# Mutating a minibinder against phosphinothricin acetyltransferase

The target is phosphinothricin acetyltransferase from Pseudomonadota.

Target sequence: MTNESAFIELRRATPADRDLLAQAGRACFVETFGHLYRPEDLAAFLGTAHAPEAWQRTLADPALATWIAVGAAGCVAGYAVAGPCKLPAAGREPLAGELRQLYLRAGYQRRGLGTRLLETALAWLEAAGHEPLYIGVWSENFGAQRLYARYGFQPVGEYLFPVGQHRDREFILKRQPVYQQ

Starting binder: MEKAELLRAYTKRDNGRRWLIAEFKVDDGIMEIRILPGDDPDDARRVLEFAAEFAGVEDVEDFEIKEEE

Predicted starting complex, target first:
């Protein structure tokens, strides 16, 4: 395989991918948010949120699906996680679904990979019978917000939570019918 | 291990849209959740219950949701 930089395999993750995802999840978090936190706060968060044990539980949960995008030499270029909605959504919506995570490594952005992961996750959520669909997105992630808007997601809420001396704002997006008058 | 605690719940109109706003005490301070519950009065109660579940708080069915202004 001579054109390794152009080839990215998108596949469903299995429990065997636990350590790859723990490493990728930590790397994606640091690349996206690392400049916002003190080193000690970042280290504490990474020690739990993307620990191998947390990924093991996610990969073992039959209600969840995880996809990885694998580039040259087995490097994880990005990943997505989808399943039942856990956001504080307005709802009598027992079947609500959520794109829980979608992240790309910095070197793999602006190549259409985010769109491929998003479409794969949304198709899975629909096939699994989830409706409506939700996404939580960091308020400063303007690129992801524009992408999600193209797929019909619109803001329905937000939450702020403290992390050390910093407060993160997350927007809660819901996919409404494409045509509404 | 600190338990999260619901501190306030109220509705507020902003630019013609009604918001439910809930504040929870959490380990690192105050978590604030703001949701557009729609116009049905029961939606605000339901949204508060889901916001509480998200924050890890039980037993909010009797918590008064106040209307601000």
């Amino acid at each position: 395989m001579t054109n390794e930089s152009a080839f990215i395999e998108l596949r469903r993750a299995t429990p065997a991918d636990r350590d790859l995802l723990a490493q990728a999840g930590r790397a994606c978090f640091v690349e996206t948010f690392g400049h916002l936190y003190r080193p000690e706060d970042l280290a504490a968060f990474l020690g739990t949120a993307h620990a191998p044990e947390a990924w093991q539980r996610t990969l073992a949960d039959p209600a969840l699906a995880t996809w990885i995008a694998v580039g040259a030499a087995g490097c994880v270029a990005g990943y997505a996680v989808a399943g039942p909605c856990k956001l504080p959504a307005a709802g009598r919506e027992p079947l609500a679904g959520e794109l829980r995570q979608l992240y790309l490594r910095a070197g793999y952005q602006r190549r259409g990979l985010g769109t491929r992961l998003l479409e794969t996750a949304l198709a899975w959520l629909e096939a699994a019978g989830h409706e409506p669909l939700y996404i939580g997105v960091w308020s400063e992630n303007f690129g992801a917000q524009r992408l999600y808007a193209r797929y019909g997601f619109q803001p329905v809420g937000e939450y702020l939570f403290p992390v050390g001396q910093h407060r993160d704002r997350e927007f809660i997006l819901k996919r409404q019918p494409v045509y509404q008058q | 291990m600190e338990k999260a605690e619901l501190l306030r719940a109220y509705t507020k109109r902003d630019n013609g849209r009604r918001w439910l706003i809930a504040e929870f005490k959490v380990d690192d301070g105050i978590m604030e959740i703001r949701i557009l519950p729609g116009d049905d009065p029961d939606d605000a109660r339901r949204v508060l219950e889901f916001a509480a579940e998200f924050a890890g708080v039980e037993d909010v069915e009797d918590f008064e949701i106040k209307e601000e202004e």

All structures and binding changes here are computer predictions, not lab measurements.

## The binder's helix and the target's loop

The first mutant, V26I with R46Y, appears inconsequential for predicted binding. In a binder loop, I26 rests on the target's P162 just as valine does. On the binder's helix, R46 sits near the target's R92, positive beside positive, and tyrosine replaces that pairing with direct packing. However, the binder's D28 loses its hydrogen bond to the backbone of target G164, so gains and losses may cancel. The starting binder remains the working design.

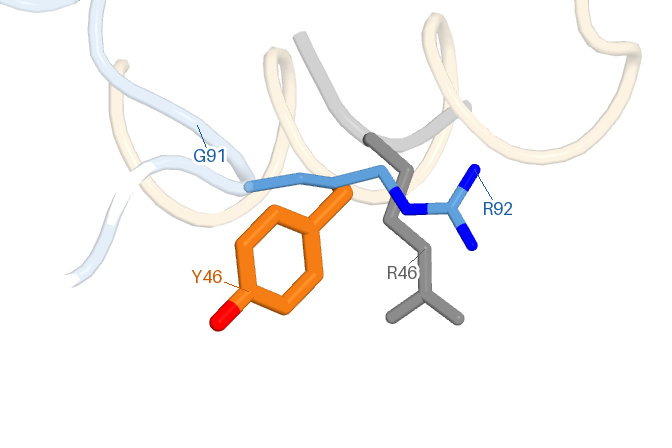
R46Y beside target G91 and R92, with the old side chain in gray, the new one in orange and target residues in blue. Here and below, any dashes link polar atoms that lie close in one sampled model; some don't hold up in repeat predictions, and the text doesn't count them.

With D43N and A51T, predicted engagement of the target wanes. Both helix residues originally make only glancing contact, D43 with target R92 and A51 with target P88. The mutant cannot be placed reliably, so any explanation is inference: asparagine removes a negative charge near an arginine, and threonine may crowd the proline. Neither is kept.

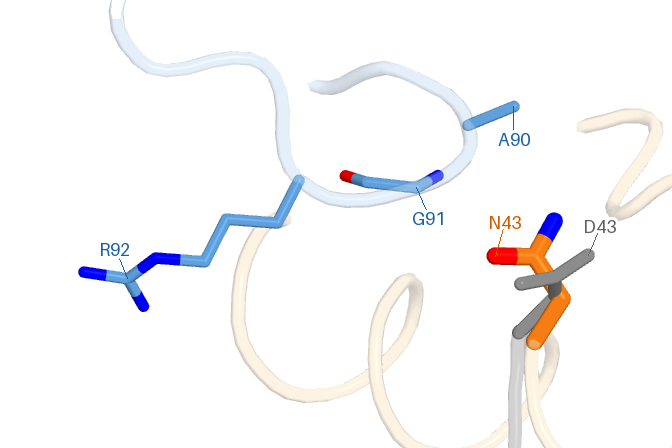
D43N near target A90, G91 and R92.

As for R46S with V47A, the modelled binder ends up binding about as well as before. Serine removes the like charge but only grazes target R92, while alanine gives up most of valine's contact with target A90. Charge relief may offset the lost packing. The working design stays as it is.

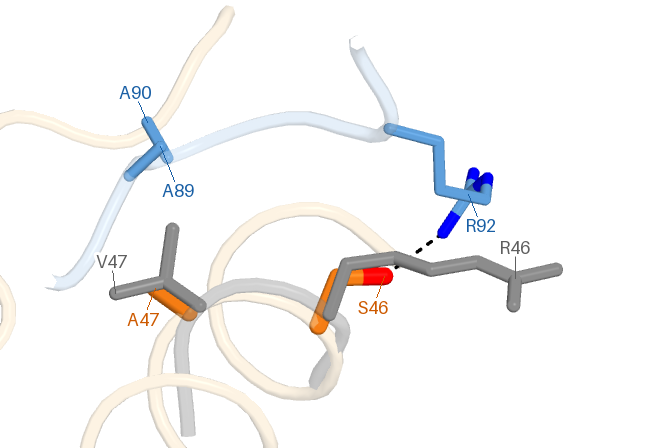
V47A and R46S with target A89, A90 and R92.

## The paired strand and its surroundings

L36M with F54Q appears to make little difference to predicted binding. Position 36 is on the binder's third strand, which pairs with a target strand, and methionine preserves both leucine's backbone hydrogen bond and its packing with target V156. On the helix, F54 lies against target L87, P88 and Y159, whereas Q54 meets K86 instead. New contacts from binder I35, F50 and A51 to the target's loop may compensate for the missing ring. Neither mutation carries forward.

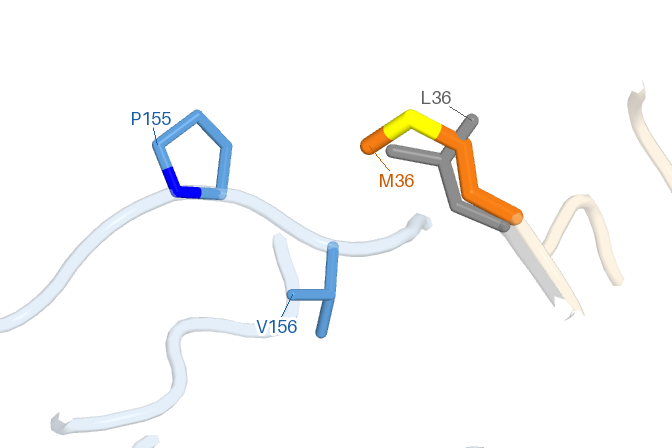
L36M next to target P155 and V156.

The G29E and I30L mutant is predicted to engage the target more weakly and is dropped. Where the binder's loop enters the strand, G29 brushes target P162, and I30 brushes L160, P162 and R167. These light contacts explain little, and the mutant has no dependable bound model. Perhaps the turn needs glycine's flexibility, or the strand prefers a beta-branched residue.

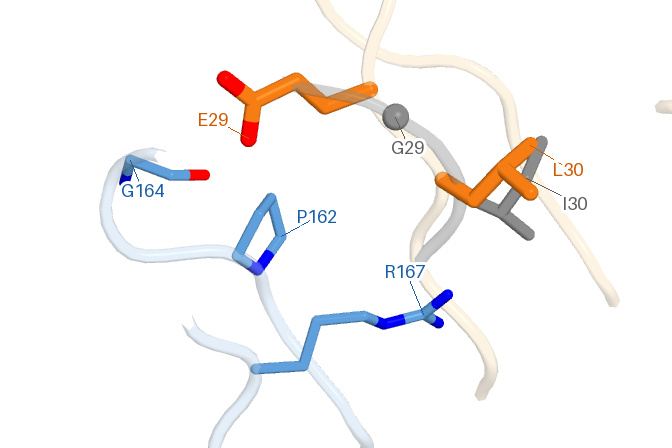
I30L and G29E near target P162, G164 and R167.

As for E32L with F50Y, expected binding stays about the same. Strand position 32 hydrogen-bonds to target L160 through its backbone, which leucine does as well as glutamate. On the helix, tyrosine keeps phenylalanine's contact with target G91 and adds P88, while the bond from binder D28 to target G164 disappears. Both mutations seem tolerated, but neither is adopted.

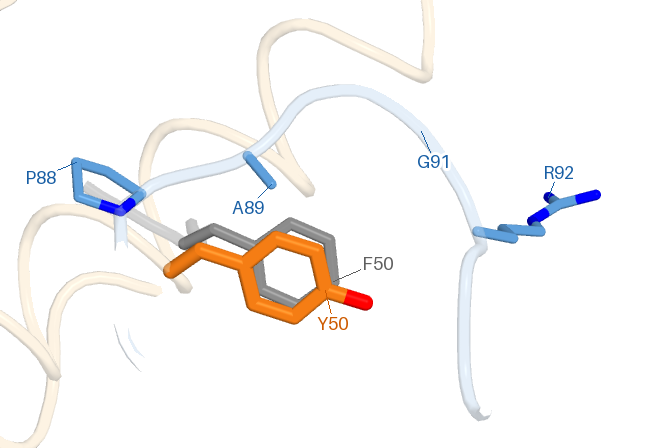
F50Y with target P88, A89, G91 and R92.

F50Y with F54E appears detrimental to predicted binding, leaving no trustworthy model of the complex. Since F50Y is tolerated alongside E32L, F54E is the likelier cause. Neutral glutamine is also tolerated at 54 in its own pairing, so the trouble may be a negative charge facing target L87, P88 and Y159, more than the loss of the ring. The working design is unchanged.

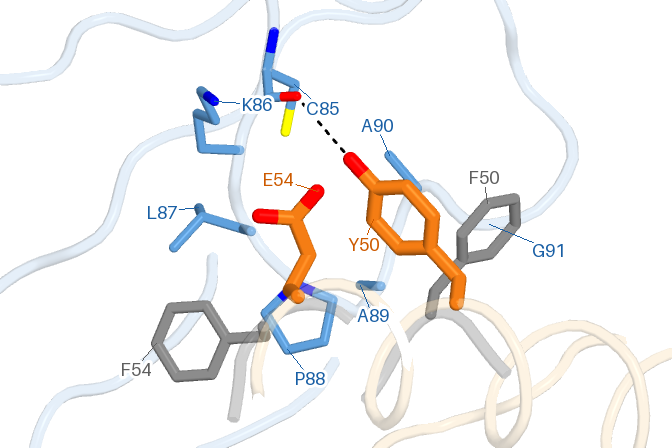
F50Y and F54E along the target stretch from C85 to G91.

## The middle of the strand

Predicted engagement by the I33Q and R34V mutant falls sharply, and its placement becomes uncertain. I33 normally nestles against target P88 and Y159, a greasy spot that probably suits a polar amide poorly. R34 shares a backbone hydrogen bond with target E158 and lies against that residue, and valine has neither its reach nor its complementary charge. Either mutation could be responsible, and both are discarded.

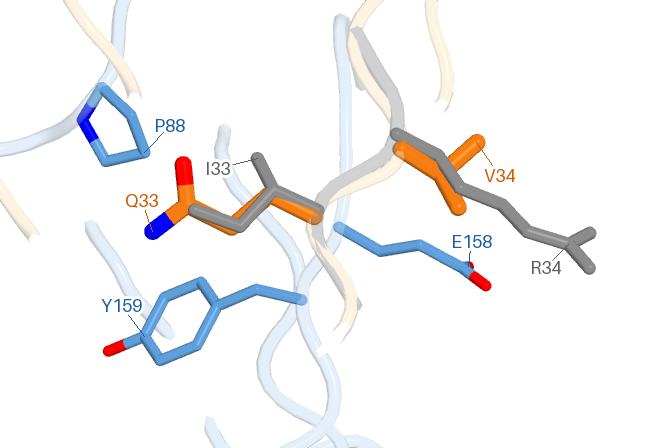
R34V and I33Q, laid onto the working design's pose, with target P88, E158 and Y159.

As for M31K with E32A, the binder is predicted to bind far worse, with no convincing bound arrangement. M31 lies against the ring of target F161, and lysine would bring a charge to that nonpolar contact. E32A should leave backbone bonding to target L160 possible, as leucine does, although alanine favors strands less. M31K is the stronger suspect, but it is not tested alone. The pair is set aside.

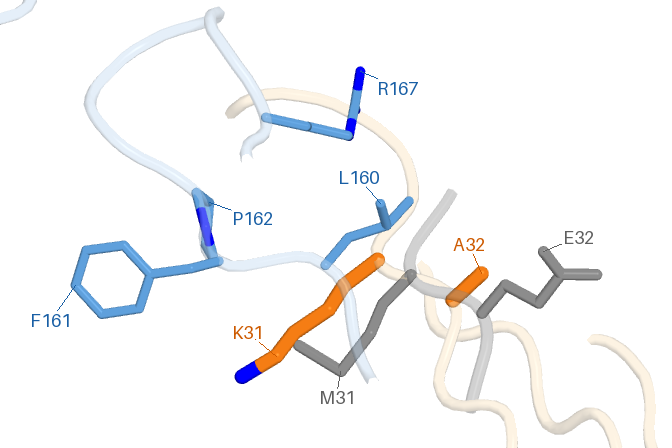
E32A and M31K with target L160, F161, P162 and R167.

R34S with F54V appears highly detrimental to predicted binding and is also rejected. There is no reliable complex to inspect, but serine again takes away the long, positive side chain beside target E158. Valine shortens the reach toward target L87, P88 and Y159, and its branching is unfavorable in a helix, which may add to the damage.

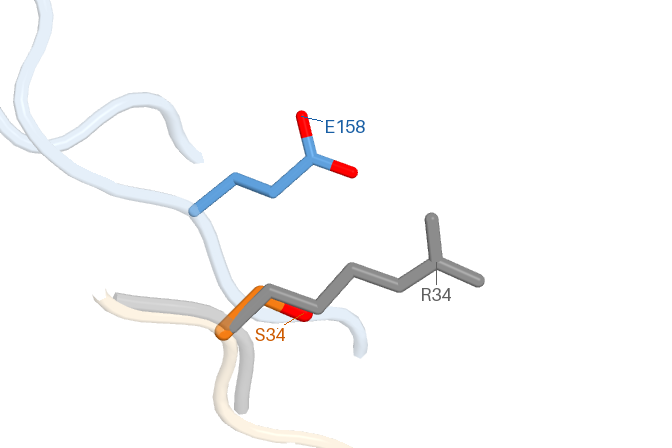
R34S, laid onto the working design's pose, beside target E158.

## Opposite the target's E158 and R92

With R34K and R46S, predicted engagement of the target intensifies. Lysine keeps the positive charge and the backbone bond to target E158, though it loses arginine's packing there. Serine removes the like charge beside target R92 and now settles against both G91 and R92. Binder I35 and F50 pick up target A89 and A90 respectively, while binder V47 slips off A90. Because R46S brings no gain alongside V47A, its benefit may depend on context, and neither mutation can take sole credit. This mutant becomes the working design.

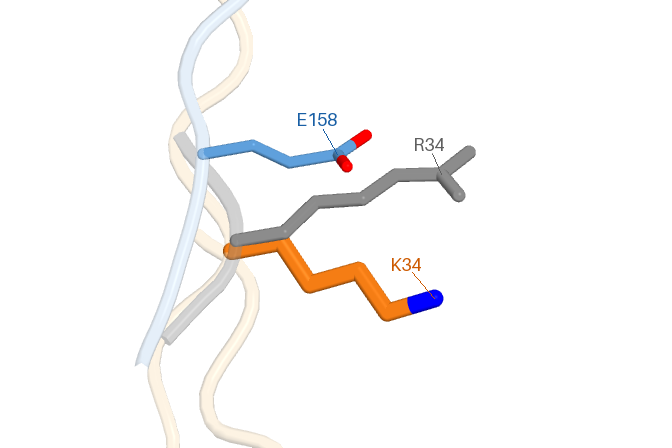
R34K beside target E158.

As for K34E with D43A, the modelled binder ends up binding far worse and cannot be positioned with confidence. Glutamate at 34 would put a negative charge beside target E158. Alanine at 43 removes the salt bridge that D43 makes with target R92 in the current working design. Both changes plausibly spoil the charge match, and neither is retained.

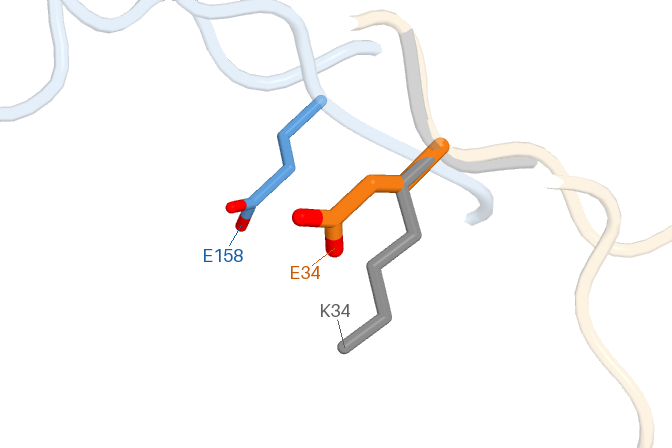
K34E, laid onto the working design's pose, beside target E158.

D43Y with A51V appears very harmful to predicted binding, again without a dependable structure. Tyrosine cannot replace aspartate's salt bridge to target R92, and valine adds bulk where A51 just reaches target P88. Together with the D43N and A51T mutant, this suggests a preference for an acid at 43, a small residue at 51, or both. The working design stands.

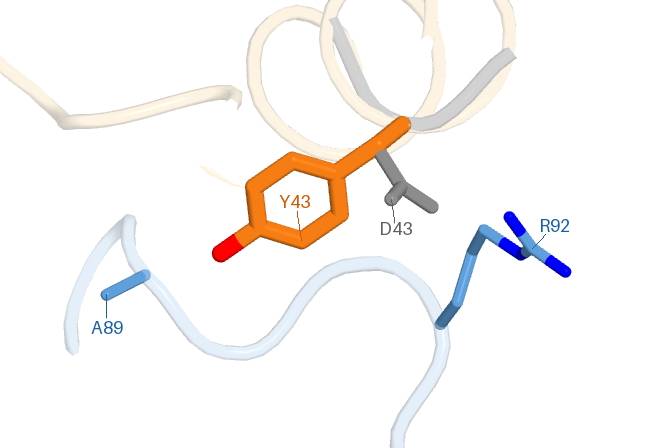
D43Y, laid onto the working design's pose, near target A89 and R92.

## Between the strand and the target's loop

Engagement by the I30P and I35T mutant is predicted to weaken, although the contacts do not show why. P30 gains a backbone hydrogen bond to target R167, T35 keeps isoleucine's contact with target A89, and binder D42 comes to rest on target R92. Proline may strain the start of the strand, or threonine may be too polar for its surroundings. Neither goes forward.

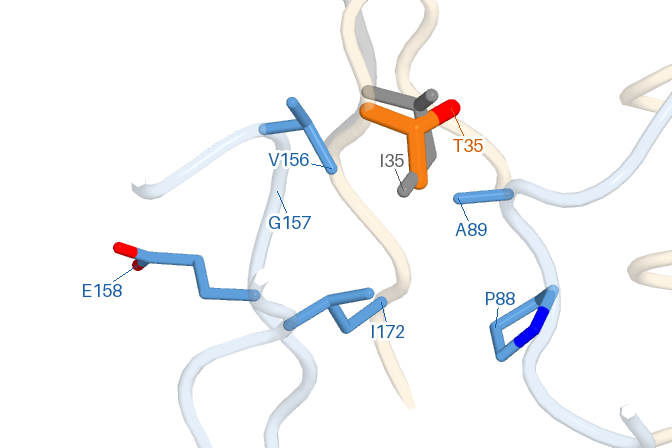
I35T among target P88, A89, V156, G157, E158 and I172.

As for I35L with P37V, the binder is expected to bind better. Leucine reaches target P88 as well as A89, so its shape may fit this nonpolar surface more closely. Loop position 37 has no steady target contact before or after, but replacing proline could relax the end of the strand. In keeping with a small shift, binder R17 hydrogen-bonds to the backbone of target P155, while binder W19 and K34 meet target V156 and E158 respectively. Binder S46 and F50 lose some contact with the target's loop. Both mutations join the working design.

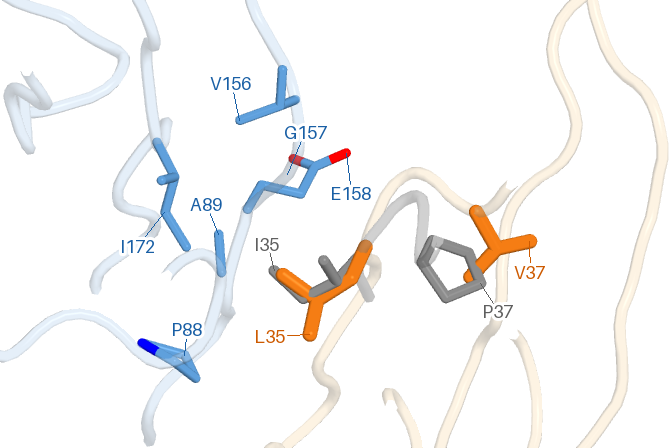
I35L among target P88, A89, V156, G157, E158 and I172.

I33V with V47A appears strongly beneficial to predicted binding. Each mutation trims a side chain. V33 still rests on target Y159, and A47 now sits against target A90, where V47 had been left only skimming R92. Binder S46 gains a hydrogen bond to the backbone of target G91, binder F50 regains target P88, and binder E53 forms a salt bridge with target R92, although binder W19 leaves target V156.

The smaller side chains may let the target's loop seat more snugly against the helix. V47A gives no gain with R46S in the starting binder, so the benefit probably involves I33V or the other mutations now present. Both are kept.

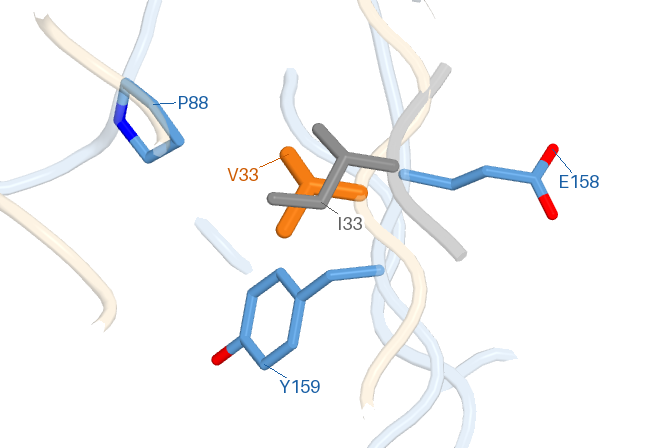
I33V with target P88, E158 and Y159.

## What this target wants from a binder

That last mutant is the best overall, with a confidently modelled interface and far better predicted binding than the starting binder. It carries I33V, R34K, I35L, P37V, R46S and V47A.

Final binder: MEKAELLRAYTKRDNGRRWLIAEFKVDDGIMEVKLLVGDDPDDARSALEFAAEFAGVEDVEDFEIKEEE

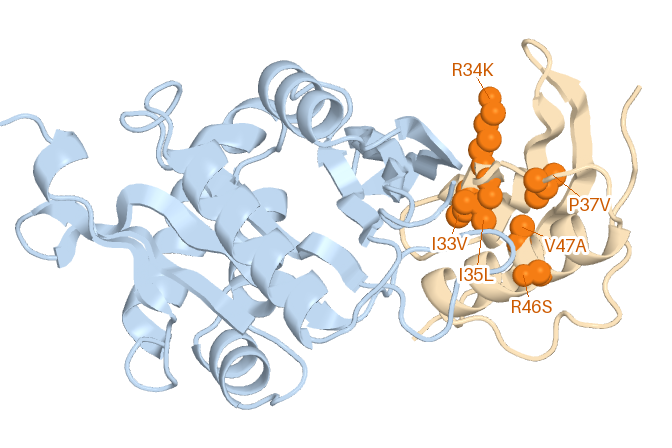
The final complex, with the target in pale blue, the binder in pale orange and side chains that differ from the start as orange spheres.

Because the mutations come in pairs, individual preferences are inferences. The predictions favor a binder strand whose positions 32, 34 and 36 make backbone hydrogen bonds to target L160, E158 and V156. Positions 32 and 36 allow some variation, while 34 does best with a long, positive side chain. Nonpolar residues are favored around these: M31 on target F161, V33 on Y159, and L35 on P88 and A89. The binder's V26 and D28 hold the end of the interface at target P162 to G164.

On the helix, the predictions favor small residues at 46, 47 and 51, leaving room for the target's loop from P88 to R92. An aromatic residue at 50 covers that loop, and F54 covers target L87, P88 and Y159, though glutamine is tolerated there. Acidic side chains suit target R92, with D43 supplying a salt bridge in an intermediate design and E53 in the final one.

The predictions argue against a short or acidic residue at 34, polar or charged residues at 31, 33 and 35, glutamate or valine at 54, and replacing D43. They also give reason to leave G29 and I30 alone, despite how lightly those residues touch the target.